# Substitutions in a nanobody directed at GrlR

The target was the T3SS negative regulator GrlR from Bradyrhizobium.

Target sequence: MVFREAASMLVNGKYAAWFRTPLGEGTGTIILRDGNVSGTDTVMAYSGSYRQDGDDFSAEIAVTRHSAGQLSVFGIDDVDIALTGKSTGLTASCRGRSKQPPGMAFDATIIRMAD

Starting nanobody, numbered sequentially along the chain: QVQLQESGGGLVQAGGSLRLSCAASGSTTSNYLMGWYRQAPGKEREFVAGIRKEPLTFYADSVKGRFTISRDNDTVYLQMNSLKPEDTAVYYCAAWPGFSASILYGNAYWGQGTQVTVSS

This is the structural model for those sequences.
Amino acid sequence: MVFREAASMLVNGKYAAWFRTPLGEGTGTIILRDGNVSGTDTVMAYSGSYRQDGDDFSAEIAVTRHSAGQLSVFGIDDVDIALTGKSTGLTASCRGRSKQPPGMAFDATIIRMAD
Amino acid sequence: QVQLQESGGGLVQAGGSLRLSCAASGSTTSNYLMGWYRQAPGKEREFVAGIRKEPLTFYADSVKGRFTISRDNDTVYLQMNSLKPEDTAVYYCAAWPGFSASILYGNAYWGQGTQVTVSS
Repeated sequence: MVFREAASMLVNGKYAAWFRTPLGEGTGTIILRDGNVSGTDTVMAYSGSYRQDGDDFSAEIAVTRHSAGQLSVFGIDDVDIALTGKSTGLTASCRGRSKQPPGMAFDATIIRMAD
Repeated sequence: QVQLQESGGGLVQAGGSLRLSCAASGSTTSNYLMGWYRQAPGKEREFVAGIRKEPLTFYADSVKGRFTISRDNDTVYLQMNSLKPEDTAVYYCAAWPGFSASILYGNAYWGQGTQVTVSS
């Protein structure tokens, strides 16, 4: 059973996220539902929206600190990210930048989990 | 192009353990996310565990504390302990090239699957 998954829209649900910036890599959990994004990692909370056109999507995500501790991969406590990506229904990959100077690059891959 | 081959499945009694392996060939997968999905008859395919590199791992809630994913270069392992009948499924290895600049828009690679059957 070796075949590529068809390109498709992101399904509502819970996703495991792996993400990367020049400062490091991390993991988090996000929930996608009807154009809304919410999520967390160990120190940061994520909220925002996404739009899709076929297998292309774009999103705007606000990221804010929820816990004291180590620096996030963004290096600042409040950041806004604009990103674009491609989806297959079960997974998606995306790239973007923070809007705050100096404009930190951001990459992520998300993988749908049960429920 | 990447090819994935699972091994290590089989029949085991509840409470037992199995270790699955997934070997990647064709291209290096050192920068890929790799992991496991499973599908029981009549159910949706569900995520089990994933690894970028240590300690960047993730587990489905249903397997946390019982399953451990690990990686040695292009081979990924899933140690499954305290197995339950509800863990019975075909387990598929997957590789996601999402951090590669040349494959931002690429699909995941999938193995053919290995059957795990846990008897009560």

All structures and binding changes below were computational predictions, never laboratory measurements.

## Trial 1: S102E

Binder S102, in CDR3, had no steady target contact. Once S102E was made, the binder was predicted to grip far more loosely than the starting sequence, which remained the working design. No reliable pose emerged, so contacts could not explain the loss.

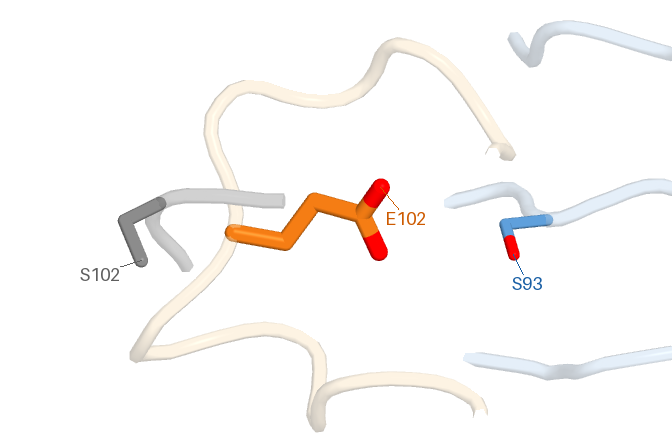
S102E near target S93, with the old side chain gray, the new one orange and target residues blue. The close-ups each come from a single predicted structure, whose polar contacts are dashed; a bond that most other predictions lack is treated as absent in the text.

## Trial 2: L33F/R52Y

Binder L33 (CDR1) packed against target W18 and T109, while binder R52 (CDR2) formed a salt bridge with target E25, close to the like-charged R20. Under L33F/R52Y, predicted affinity dropped sharply. The complex could not be modelled confidently; added bulk or the lost charge may have been responsible.

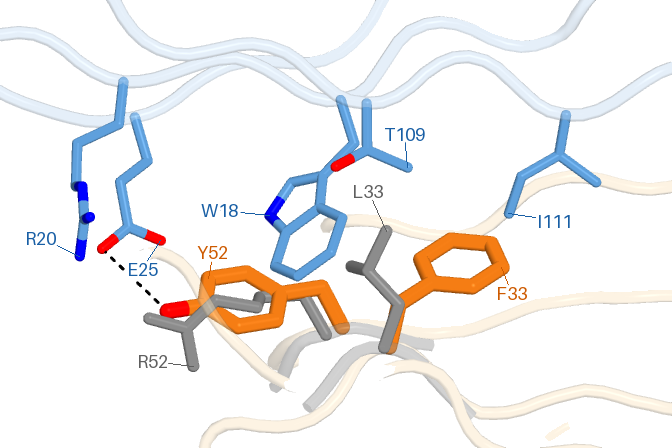
L33F/R52Y with target W18, R20, E25, T109 and I111.

## Trial 3: F99L/N107E

In CDR3, F99 lay against target W18, F19, R20, D107 and A108 and made a backbone hydrogen bond to R20. Binder N107 grazed target R4, E5 and T88. The F99L/N107E binder was a weaker predicted hit than the working design. L99 kept target D107 but otherwise moved to S93, C94 and R95, while binder E107 touched target T88. Losing the aromatic contacts was a plausible, unisolated cause.

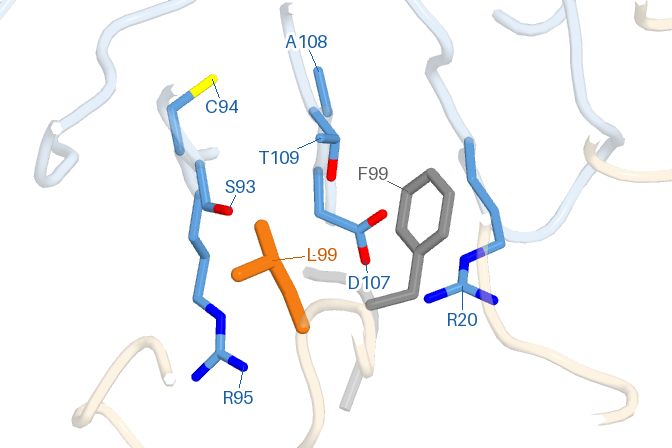
F99L with target R20, S93, C94, R95 and D107.

## Trial 4: G50S/F58M/G106P/A108Q

In CDR2, G50 brushed target W18, and F58 covered target A16, W18, G28 and M113. CDR3 residues G106 and A108 had no steady contacts. With G50S/F58M/G106P/A108Q introduced, predicted affinity rose, and this became the working design.

Binder S50 grazed target I111, M58 met target A16, T27 and M113, and Q108 hydrogen-bonded to target T91. Binder P106 settled against target K86, S87, T88, A92 and S93, with a backbone hydrogen bond to T88. Proline may have stiffened the loop while adding contact, though no substitution could be credited alone.

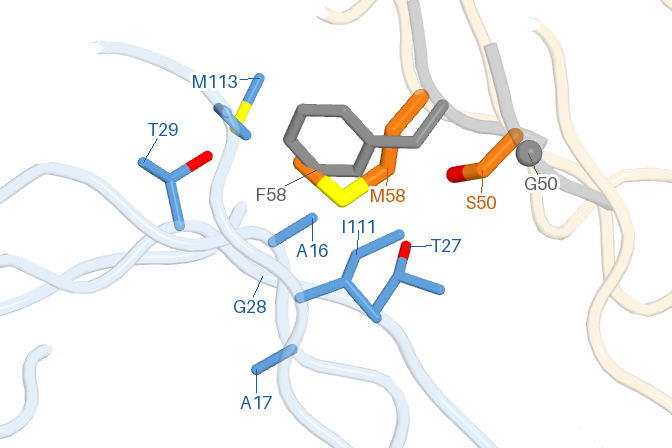
F58M and G50S with target A16, T27, I111 and M113.

## Trial 5: K53R

Binder K53 (CDR2) formed a salt bridge with target E25. In our computational screen, K53R was predicted to leave binding about unchanged and was not kept. Arginine retained the bridge, suggesting that either positive side chain served.

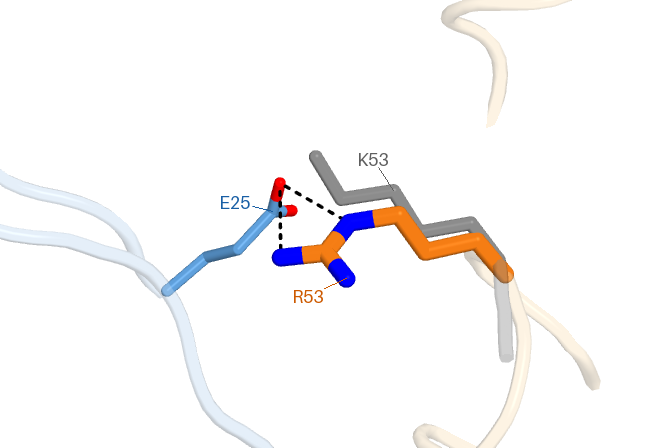
K53R beside target E25.

## Trial 6: R52N/T57I

Binder R52 packed on target W18 and E25 and paired with the latter's charge; T57 (CDR2) had no steady partner. When it came to R52N/T57I, predicted binding got much worse. No trustworthy pose remained, although removal of the salt bridge was a likely contributor.

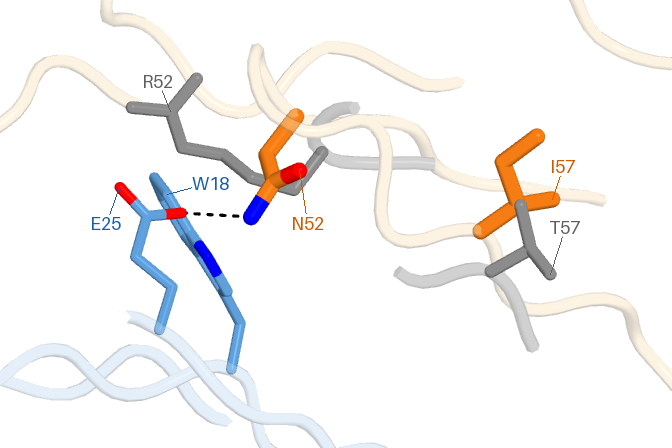
R52N/T57I with target W18 and E25.

## Trial 7: L56I/P106F

Binder L56 (CDR2) rested on target E25, G26 and T27, and P106 on target K86–T88, A92 and S93. Once L56I/P106F was made, the modelled grip was far looser than the working design's. The pose was uncertain, leaving open whether branching at 56 or replacing proline mattered more.

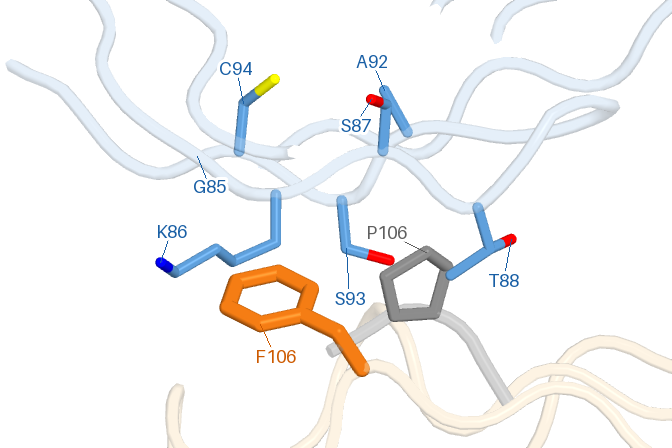
P106F with target K86, S87, T88, A92 and S93.

## Trial 8: R52N

Here R52, the binder's partner for target W18 and E25, was replaced alone. Under R52N, computed affinity fell steeply. Asparagine still touched W18 and hydrogen-bonded to E25, but the salt bridge was gone, and binder E54 now sat near the like-charged E25. A new bridge from binder E44 to target R112 did not compensate. A neutral hydrogen bond was apparently no replacement for arginine's charge and reach.

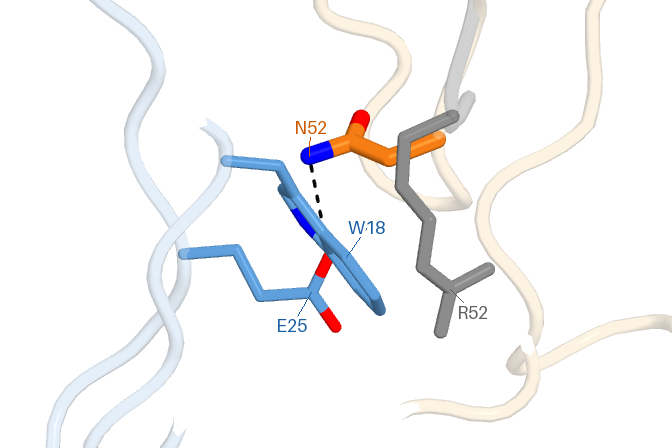
R52N between target W18 and E25.

## Trial 9: S50G/E54V

In CDR2, S50 only skimmed target I111, and E54 had no steady contact. The S50G/E54V binder was a stronger predicted hit and became the working design. G50 grazed target W18, while V54 made no lasting contact. Binder F47 gained packing on W18 and L56 a backbone hydrogen bond to it, though the M58–M113 and P106–S93 binder–target contacts lapsed. Glycine may have made room around W18, or removing glutamate may have eased repulsion from target E25.

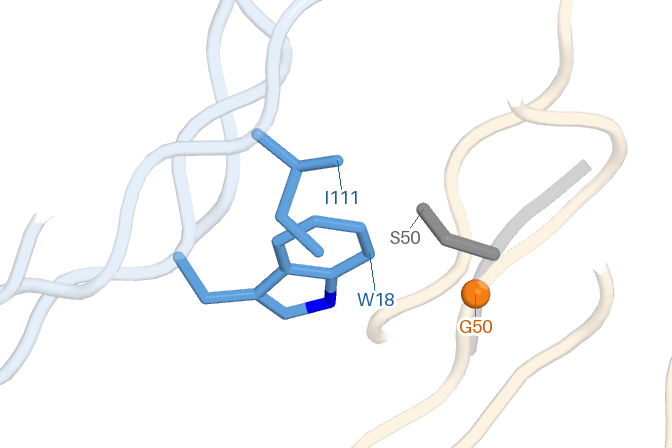
S50G with target W18 and I111.

## Trial 10: L33I

Binder L33 touched target W18, T109 and I111. With L33I introduced, predicted affinity rose, and the substitution joined the working design. Isoleucine kept W18 and T109 but left I111, so added contact did not explain the gain. Its branched shape perhaps fitted this spot better.

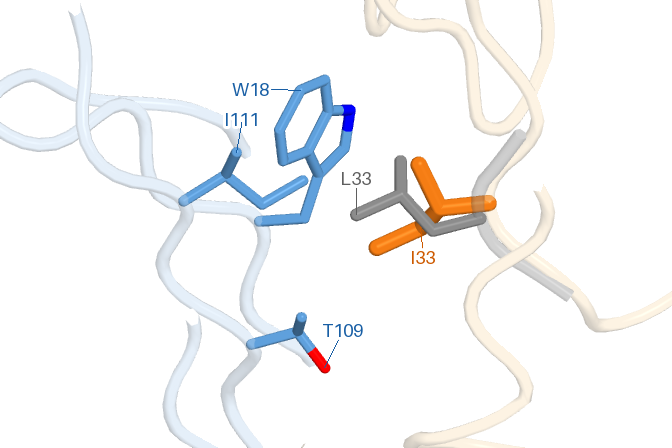
L33I with target W18, T109 and I111.

## Trial 11: G50F/F99M

Binder G50 lay lightly against target W18, and F99 spanned target W18–R20, D107 and A108. In our computational screen, G50F/F99M was predicted to weaken binding. F50 reached target A16 and I111, but binder F47 lost W18, and M99 held only target D107. Like leucine, methionine seemed unable to replace the ring at 99, though bulk at 50 could also have hurt.

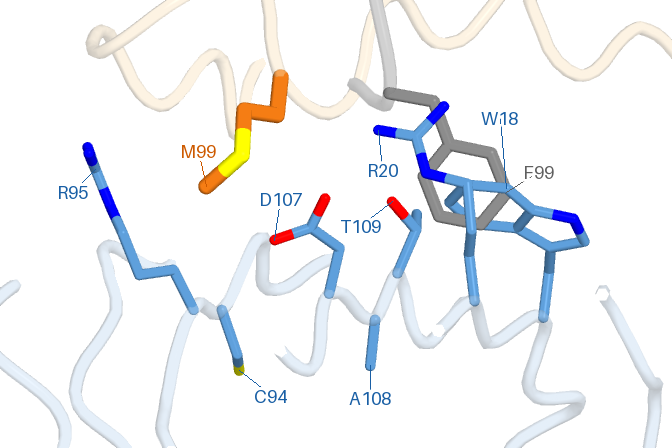
F99M with target W18, R20, D107 and A108.

## Trial 12: T57F/M58F

Binder T57 grazed target W18 and T27, while M58 packed on target A16, W18 and T27. As for T57F/M58F, predicted binding got worse. F57 only brushed W18, and F58 added target G28 and M113. However, binder F47, W96 and L104 lost packing on target W18, T91 and S93, respectively. The rings may have gained local contact at the expense of the wider fit.

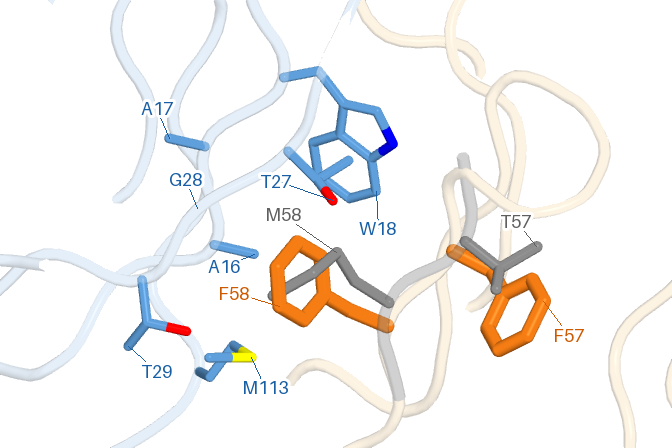
T57F/M58F with target A16, W18, T27, G28 and M113.

## Trial 13: G50P/L56I/F99Y/P106K

Binder G50, L56 and F99 all bordered target W18, and P106 rested on target K86–T88 and A92. Once G50P/L56I/F99Y/P106K was made, the binder was expected to grip far more loosely than the working design. With no dependable pose and several contact sites altered together, the cause stayed unresolved.

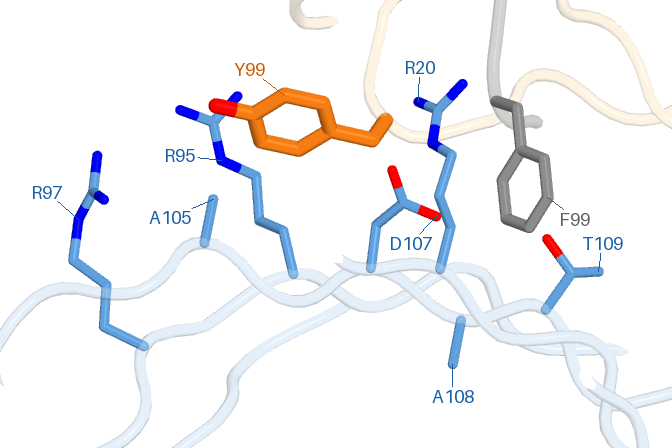
F99Y with target R20, R95, D107 and A108.

## Trial 14: R52S/Y59R

Binder R52 lay on target W18 and bridged to E25, while Y59 (CDR2) skimmed target M113. Under R52S/Y59R, predicted affinity moved downward. S52 and R59 only grazed W18 and M113, respectively. Binder K53 also lost its bridge to E25, and forfeiting both charge pairs probably outweighed new backbone hydrogen bonds from binder P97 and G98 to target T109.

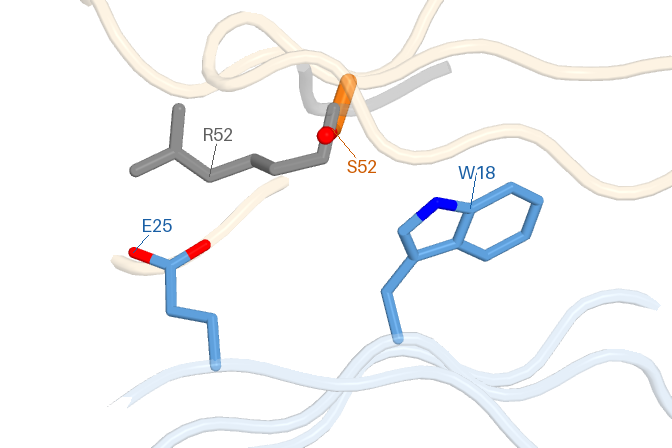
R52S with target W18 and E25.

## Trial 15: I33V/I103T/P106W/Y109A

Binder I33 packed on target W18 and T109. In CDR3, I103 and Y109 brushed target R95 and V2, respectively, and P106 lay on target K86–T88 and A92. The I33V/I103T/P106W/Y109A binder was a weaker predicted hit. V33 kept its partners, but the other new residues had no steady contacts. The pose shifted, and binder F99 traded target W18 and F19 for C94 and R95. Losing the proline's footing may have contributed.

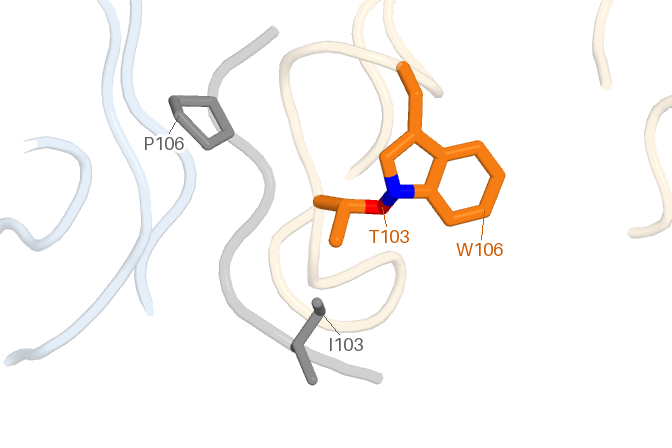
P106W and I103T, with the old binder laid onto the new pose and no target residue close enough to draw.

## Trial 16: I33F

Binder I33 sat against target W18 and T109. With I33F introduced, computed affinity fell. The ring kept W18 but exchanged T109 for I111. Binder F47 lost its packing on W18, and L56 lost both its hydrogen bond to W18 and its contact with target T27. Despite new contacts elsewhere, phenylalanine appeared too bulky for this cluster.

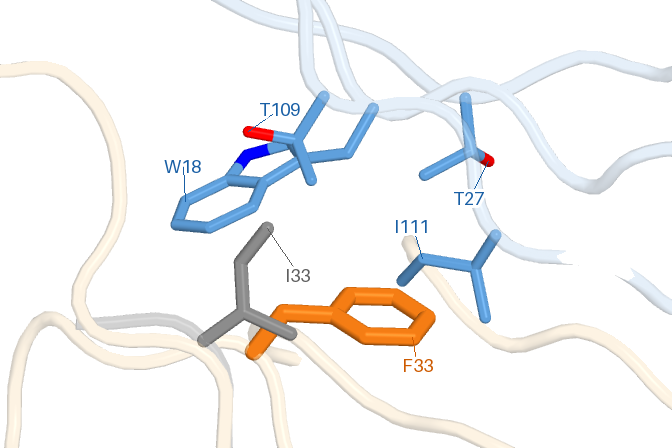
I33F with target W18, T27, T109 and I111.

## Trial 17: R52A

Binder R52 engaged target W18 and E25, near the positive R20. In our computational screen, R52A was predicted to weaken binding. Alanine still touched W18, but the bridges from both 52 and 53 to E25 disappeared, suggesting that arginine also helped position its neighbor. The contacts did not clearly explain why asparagine had cost more in an earlier working design.

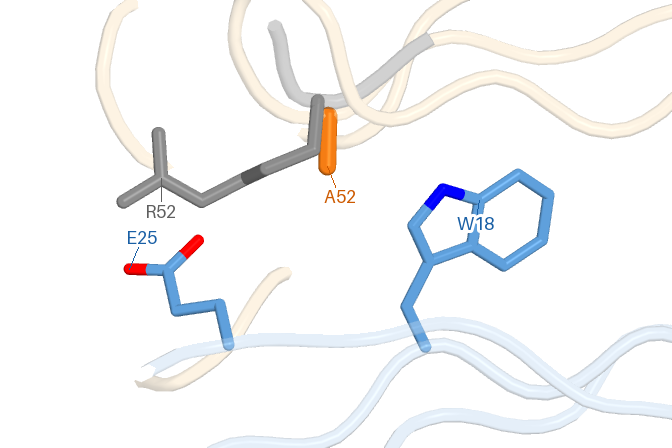
R52A with target W18 and E25.

## Trial 18: I33Y/L56S/M58H/Q108M

Binder I33, L56 and M58 surrounded target W18, while Q108 lightly touched target F3 and T91. When it came to I33Y/L56S/M58H/Q108M, predicted binding got far worse. No convincing pose was found; more polar side chains may have disrupted the hydrophobic packing around W18.

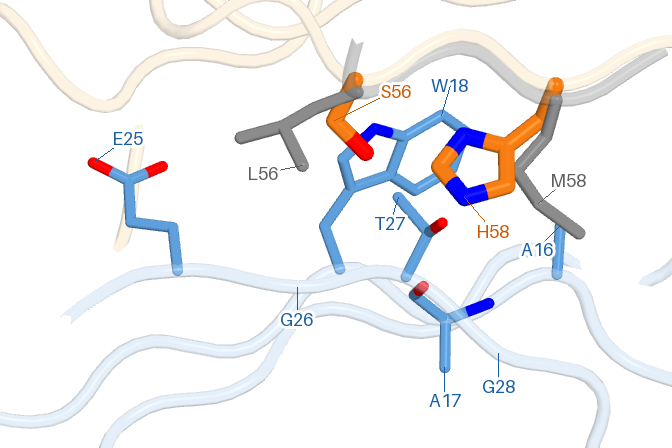
M58H and L56S, with the variant laid onto the earlier design's pose, near target A16, W18 and E25–G28.

## The final design and what GrlR favored

The best design, from trial 10, carried L33I/E54V/F58M/G106P/A108Q. It had a confidently modelled interface and was predicted to bind far better than the start.

Final sequence: QVQLQESGGGLVQAGGSLRLSCAASGSTTSNYIMGWYRQAPGKEREFVAGIRKVPLTMYADSVKGRFTISRDNDTVYLQMNSLKPEDTAVYYCAAWPGFSASILYPNQYWGQGTQVTVSS

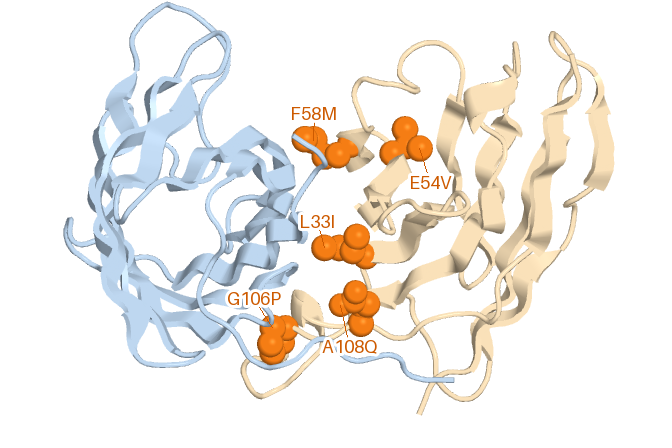
The final complex, target pale blue and binder pale orange, with side chains differing from the start as orange spheres.

The predictions favored close hydrophobic packing around target W18, supplied by binder I33, F47, L56, M58 and F99, with little bulk at 50. At 33, isoleucine outperformed both leucine and phenylalanine. Target E25 called for positive partners: arginine at binder 52, and lysine or arginine at 53. Along target G85–R95, the favored CDR3 offered packing from W96, L104 and P106, plus backbone hydrogen bonds from A101, S102 and Y105. Binder D61 also paired with target K14.

The predictions argued against neutral residues at binder 52, a bulky ring at 33 and glutamate at 102. Replacing L56, F99 or P106 also fared poorly, although each was changed only alongside other substitutions.